Student: The target is the archaeal large ribosomal subunit protein uL24: MTRPGKSRKMAHEAPNHRKSDAVRATLSPELRERVRSRSVRVRKNDSVRVLRGEFKGVEGKVTKVLTDVGRITIEGVTREKIAGGTVPVKIHVSNVMVNNLNLDDKWRRQVLEKTS

The starting minibinder is: SNRDLNRQIVLAELAIEQAESAAQLRRQLRAFAEVAEDYARENEGRDERKARIYRRLVRIARRLLARLPEEASKEEYKNAFREIAAEIRRYLAQ

Computed backbone of the complex, before any changes:
């Protein structure tokens, strides 16, 4: 964040709602009815199901959220490298559904309760 | 408006339904207590009836949280969330 100003400044002056929308995923039908919202900003330790693509049908907990590119990593979802070892697969949030909400986070709870 | 309290019922019910472990439920109960403490403070001097219900909910949570983590079971944490939801429902019925 210390690069000279032109590209960084333009990114920071863009409305922040586009960044937050970049990491929103749909909620399962049950959760949509319960929390009265169709989507949520994905958080670490949410449980998700991959809806389409190479990993369709996989479920797991979110291990990392990559806000700048709208992608997440999921526990146990990795690729083998040619040189050995594994790397986490980065999955775009448009391809996942949240089916279990992490409620450990005070800030998540406040967002869900935002009428006090 | 009581939207905040209705949402607390939903979140308590989700915590019970989604429960995987006592440790998970304890973390969630602590997060709940912190939010409830904030709401109690925000309502003091403004909506004293709502401040009182949030203080009661904090008391339910903190009584269990005062025990060592390994001393309380998953079912005890679920019961704390059930008591929280029940207390809110009684408040809303008035």
């Amino acid at each position: 964040m210390t690069r000279p100003g032109k590209s960084r400044k333009m990114a920071h002056e863009a409305p922040n709602h586009r960044k937050s929308d970049a990491v929103r995923a749909t909620l399962s039908p049950e959760l949509r009815e319960r929390v009265r919202s169709r989507s949520v900003r994905v958080r670490k330790n949410d449980s998700v199901r991959v809806l389409r693509g190479e990993f369709k049908g996989v479920e797991g907990k979110v291990t990392k959220v990559l806000t700048d590119v709208g992608r997440i990593t999921i526990e146990g979802v990795t690729r083998e490298k040619i040189a050995g070892g594994t790397v986490p697969v980065k999955i775009h949030v448009s391809n996942v559904m949240v089916n279990n909400l992490n409620l450990d986070d005070k800030w998540r709870r406040q967002v869900l309760e935002k009428t006090s | 408006s009581n939207r905040d309290l209705n949402r607390q019922i939903v979140l308590a019910e989700l915590a019970i339904e989604q429960a995987e472990s006592a440790a998970q439920l304890r973390r969630q109960l602590r997060a709940f207590a912190e939010v409830a403490e904030d709401y109690a403070r925000e309502n003091e001097g403004r909506d004293e009836r709502k401040a009182r219900i949030y203080r009661r909910l904090v008391r339910i949570a903190r009584r269990l949280l005062a025990r060592l983590p390994e001393e309380a079971s998953k079912e005890e944490y679920k019961n704390a969330f059930r008591e929280i939801a029940a207390e809110i429902r009684r408040y809303l019925a008035q």

All structures and binding effects here are computed rather than measured.

In the binder, Gln8 hydrogen-bonds to target Glu113, and Ala31 only grazes the target. Does asparagine in place of Gln8, with aspartate in place of Ala31, enhance binding?

Tutor: Yes, it enhances predicted binding, and this becomes the working design. Asn8 hydrogen-bonds to target Trp107, while binder Leu11 and Phe32 now rest against that ring. Burying it probably helps, though neither replacement can be credited alone.

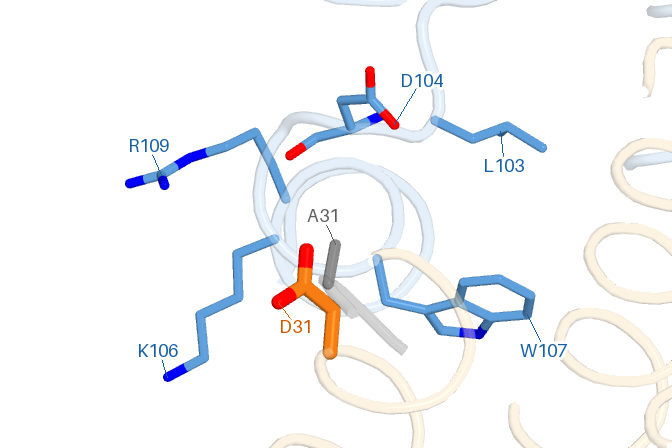
Aspartate (orange) in place of Ala31 (gray), near target Asp104, Lys106 and Trp107 (blue). The close-ups each come from a single predicted structure, whose polar contacts are dashed; the text counts only contacts that most of the models share.

Student: Binder Leu14 contacts target Leu31 and Arg34. Can you tell me whether aspartate in its place improves or worsens binding?

Tutor: It greatly worsens predicted binding, leaving no reliable pose. A carboxylate probably cannot substitute for leucine against those hydrocarbon surfaces.

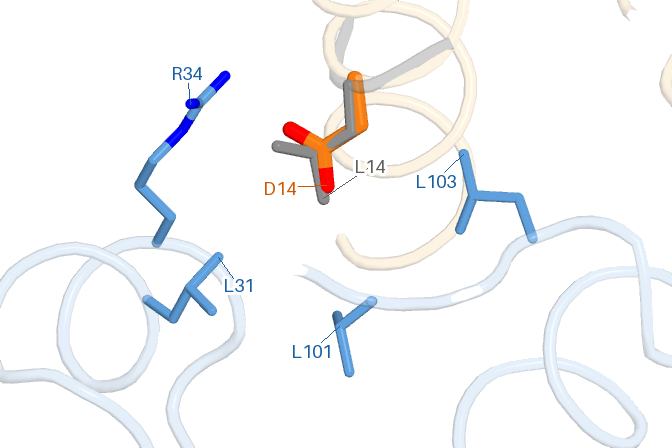
Aspartate in place of Leu14, overlaid on the earlier pose, near target Leu31 and Arg34.

Student: Binder Asp4 just brushes target Val111. So if I introduce isoleucine in its place, does binding go down?

Tutor: Yes, predicted binding drops sharply, and the binder's placement becomes uncertain. That faint contact doesn't explain the loss.

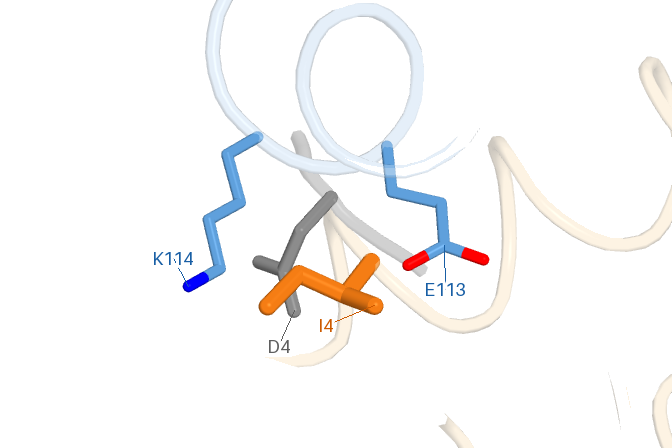
Isoleucine in place of Asp4, near target Glu113 and Lys114.

Student: Binder Gln28 touches target Leu103 and Trp107 and hydrogen-bonds to Asp104, while binder Asp31 skims the same loop. Does lysine in place of Gln28, with tyrosine in place of Asp31, enhance binding?

Tutor: No, it greatly reduces modelled binding, with no convincing complex. Charge beside nonpolar groups or the bulky tyrosine could be responsible.

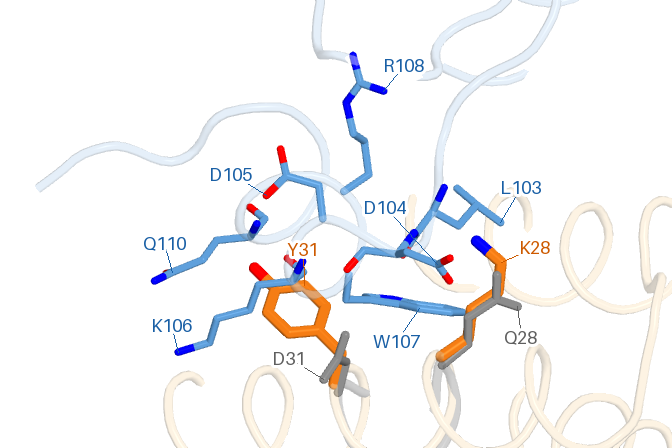
Lysine in place of Gln28 and tyrosine in place of Asp31, overlaid on the earlier pose, near target Leu103, Asp104 and Trp107.

Student: Binder Glu42 forms a salt bridge with target Lys114, and binder Phe81 meets target Trp107. Does aspartate in place of Glu42, with alanine in place of Phe81, improve or worsen binding?

Tutor: It worsens predicted binding severely, and no dependable pose emerges. Either shorter side chain may fail to reach its partner.

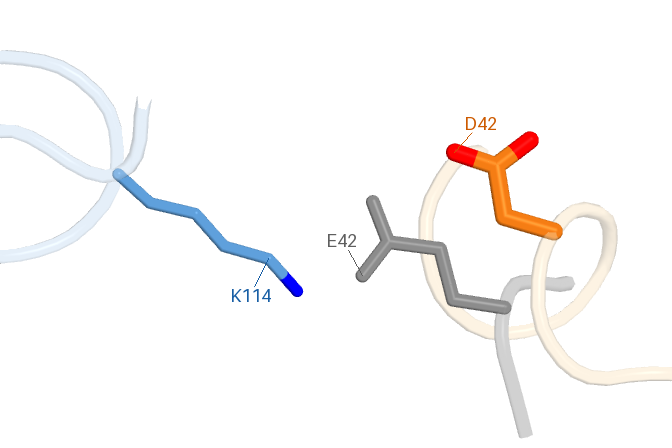
Aspartate in place of Glu42, overlaid on the earlier pose, near target Lys114.

Student: Binder Tyr39 lies against target Val111 and Lys114. If I introduce phenylalanine in its place, plus leucine in place of Gln28, giving up its hydrogen bond to target Asp104, does binding go down?

Tutor: No, predicted binding goes up, and both replacements enter the working design. Leu28 nestles against target Leu103, Asp104 and Trp107, Phe39 keeps the Val111 contact, and binder Gln24 now hydrogen-bonds to Asp104. The pair plausibly gives this largely nonpolar patch a better match.

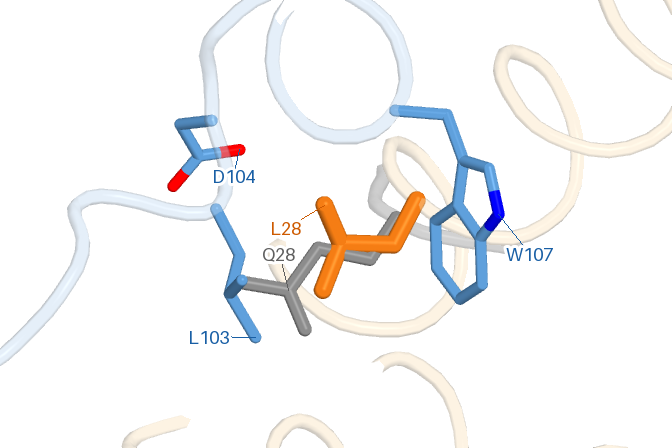
Leucine in place of Gln28, near target Leu103, Asp104 and Trp107.

Student: Binder Asn8 and Phe39 both touch target Val111, and Asn8 hydrogen-bonds to target Trp107. Does aspartate in place of each enhance binding?

Tutor: No, it strongly reduces predicted binding, leaving the pose unresolved. Stripping water from carboxylates beside a valine is probably costly.

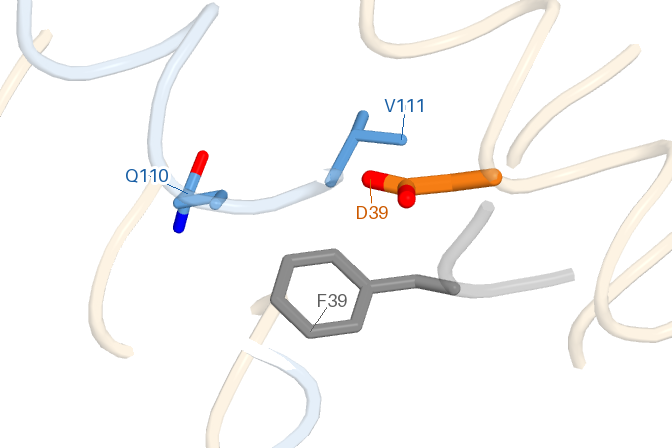
Aspartate in place of Phe39, near target Gln110 and Val111.

Student: Binder Arg7 contacts target Val35 and Val111 and hydrogen-bonds to the backbone of Val35 and Arg36. Does tyrosine in place of Arg7, with glutamine in place of the salt-bridging Glu42, improve or worsen binding?

Tutor: It worsens modelled binding greatly, with no trustworthy arrangement. The rigid ring may fit poorly, or losing the charge opposite target Lys114 may hurt.

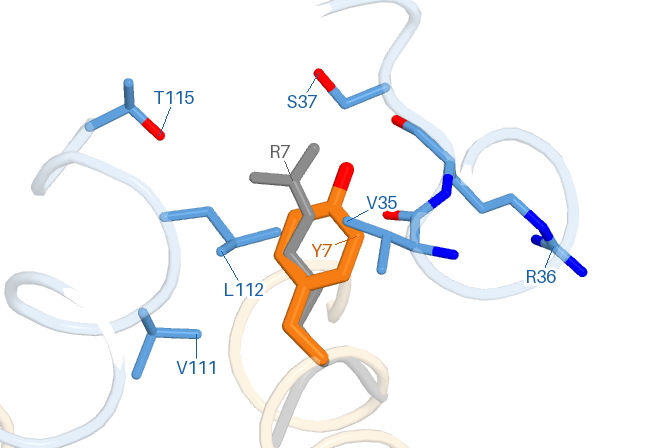
Tyrosine in place of Arg7, overlaid on the earlier pose, near target Val35, Arg36 and Val111.

Student: Binder Leu11 contacts target Trp107, Arg108 and Val111, and binder Asp31 leans on target Lys106. With methionine in place of Leu11 and asparagine in place of Asp31, does binding go down?

Tutor: Yes, it drops steeply in the prediction. Met11 meets target Leu103 and Trp107, Asn31 only grazes Asp104, and binder Gln24 loses its hydrogen bond. Altered packing or the missing charge near Lys106 could explain it.

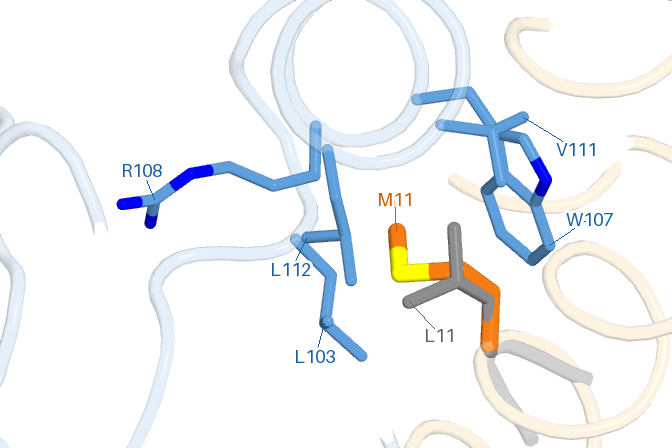
Methionine in place of Leu11, near target Leu103, Trp107 and Arg108.

Student: Does valine in place of Phe81, which rests on target Trp107, enhance binding?

Tutor: No, it greatly reduces predicted binding. Val81 makes no lasting target contact, although binder Ala12 now touches Trp107. Valine seems too short, as alanine may be in the earlier trial.

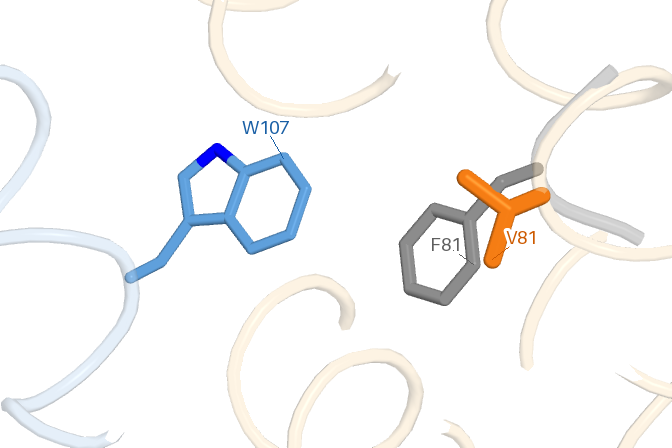
Valine in place of Phe81, near target Trp107.

Student: Can you tell me whether leucine in place of Arg7, removing its hydrogen bonds to the target backbone, improves or worsens binding?

Tutor: It improves predicted binding and joins the working design. Leu7 sits against target Val35 and Val111, while binder Arg3 picks up a hydrogen bond to Val35's backbone. Leucine likely suits the valines, with Arg3 taking over the polar role.

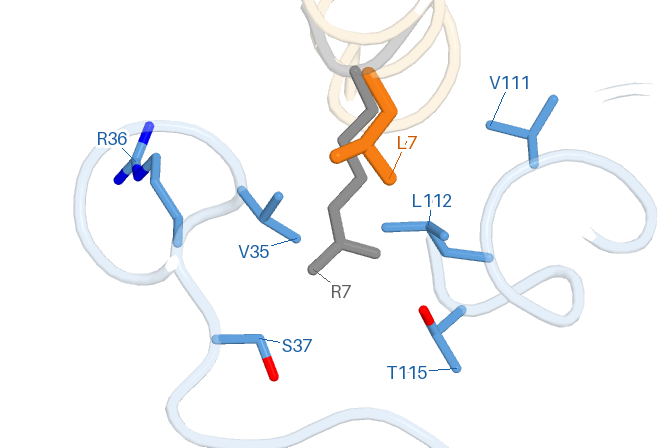
Leucine in place of Arg7, near target Val35 and Val111.

Student: Binder Glu13 forms a salt bridge with target Arg34. If I introduce arginine in its place, with isoleucine in place of Leu7 between those valines, does binding go down?

Tutor: Yes, computed binding drops heavily. Ile7 trades target Val35 for Leu112, and Arg13 hardly reaches Arg34. Charge repulsion and isoleucine's different branching are both plausible causes.

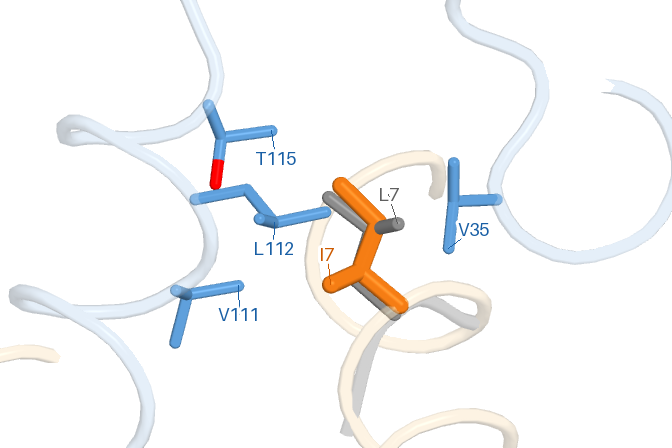
Isoleucine in place of Leu7, near target Val35, Val111 and Leu112.

Student: Binder Val10 touches target Arg34, and binder Arg27 pairs with target Asp104. Does glutamate in place of Val10, with isoleucine in place of Arg27, enhance binding?

Tutor: No, it sharply reduces predicted binding, with no credible pose. Losing either the nonpolar contact or the salt bridge might be the cause.

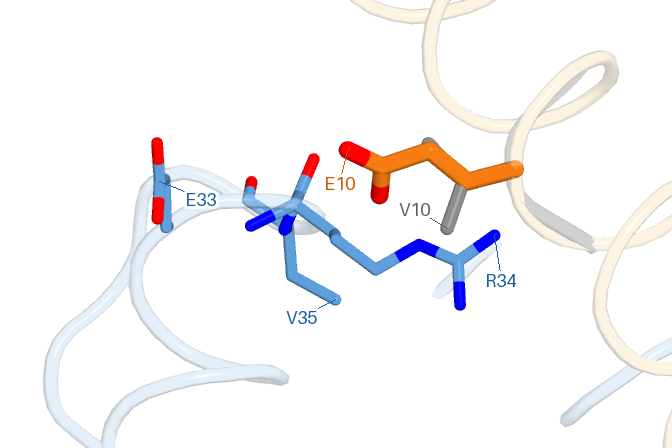
Glutamate in place of Val10, overlaid on the earlier pose, near target Glu33 and Arg34.

Student: Binder Phe32 contacts target Trp107, and Leu7 spans target Val35 and Val111. Does methionine in place of Phe32, with valine in place of Leu7, improve or worsen binding?

Tutor: It worsens predicted binding. Met32 retains Trp107, but Val7 exchanges Val35 for Leu112, and binder Leu14 shifts from target Leu31 to Leu103. Valine may lack leucine's reach, though this trial cannot separate the replacements.

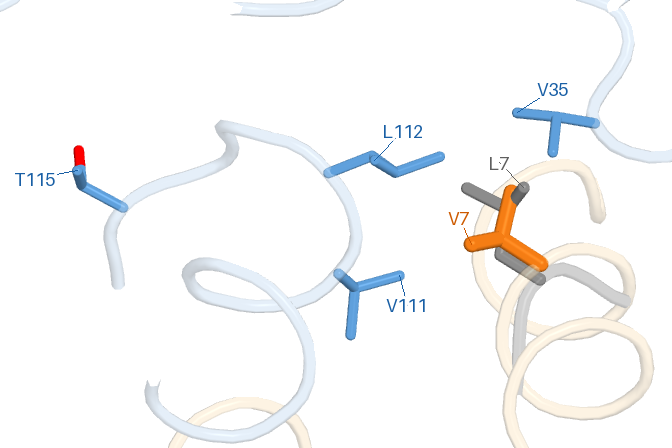
Valine in place of Leu7, near target Val35, Val111 and Leu112.

Student: So if I introduce leucine in place of Asp31, which touches target Lys106, does binding go down?

Tutor: Yes, modelled binding drops a long way. The new leucine meets target Asp104 and Trp107, while binder Leu7 loses both valines. A nonpolar group here may pull the binder out of register.

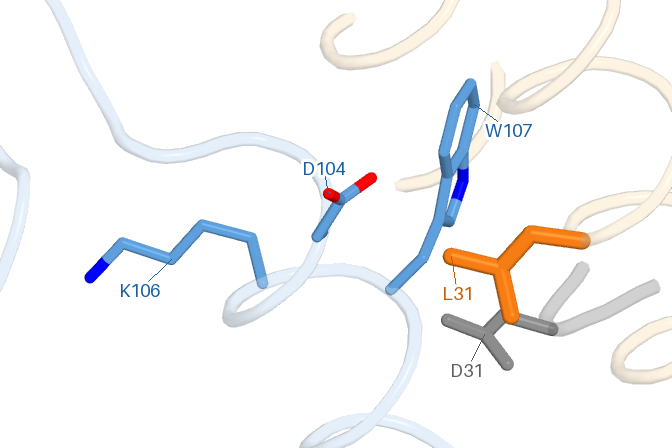
Leucine in place of Asp31, near target Asp104, Lys106 and Trp107.

Student: Binder Arg3 hydrogen-bonds to the backbone of target Val35 and Arg36 and touches Ser116. Does serine in its place enhance binding?

Tutor: No, it reduces predicted binding. Ser3 merely brushes target Thr115 and is presumably too short for those hydrogen bonds.

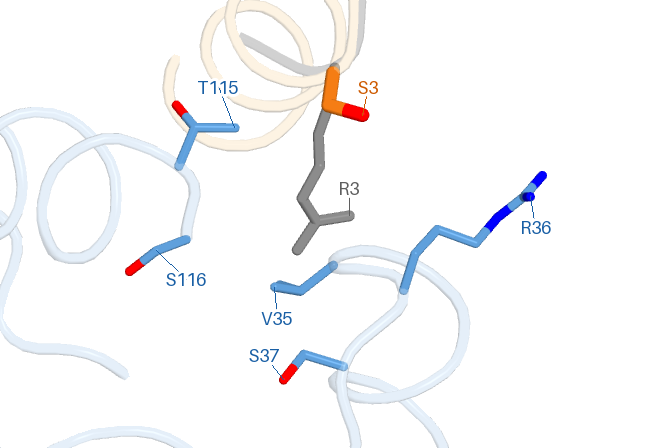
Serine in place of Arg3, near target Val35, Arg36 and Thr115.

Student: Which design comes out best, and what does this target want?

Tutor: The best carries Leu7, Asn8, Leu28, Asp31 and Phe39. It has a confidently modelled interface and is predicted to bind far better than the start: SNRDLNLNIVLAELAIEQAESAAQLRRLLRDFAEVAEDFARENEGRDERKARIYRRLVRIARRLLARLPEEASKEEYKNAFREIAAEIRRYLAQ

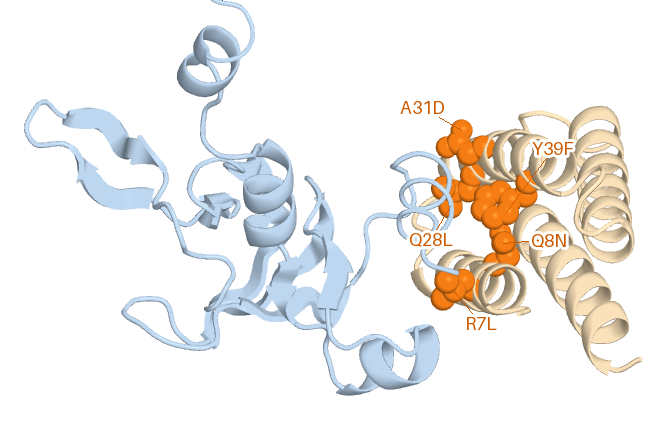
The final complex, with the target pale blue, the binder pale orange and the replaced side chains as orange spheres.

Tutor: The predictions favor surrounding target Trp107 with sizeable nonpolar side chains, from binder Leu11, Leu28, Phe32 and Phe81, plus a hydrogen bond from Asn8. Binder Leu7 and Phe39 extend this surface to target Val111, with Leu7 also reaching Val35, and binder Leu14 covers target Leu31.

Around that core, they favor a long hydrogen-bond donor at binder position 3 and aspartate at 31, beside target Lys106. The best design also pairs binder Glu13, Arg27 and Glu42 with target Arg34, Asp104 and Lys114, respectively, though no trial isolates these salt bridges.

They argue against putting carboxylates into nonpolar contacts, shortening Arg3 or Phe81, and placing leucine at binder position 31. Binder Asp4 is also worth keeping, although its contacts don't reveal why.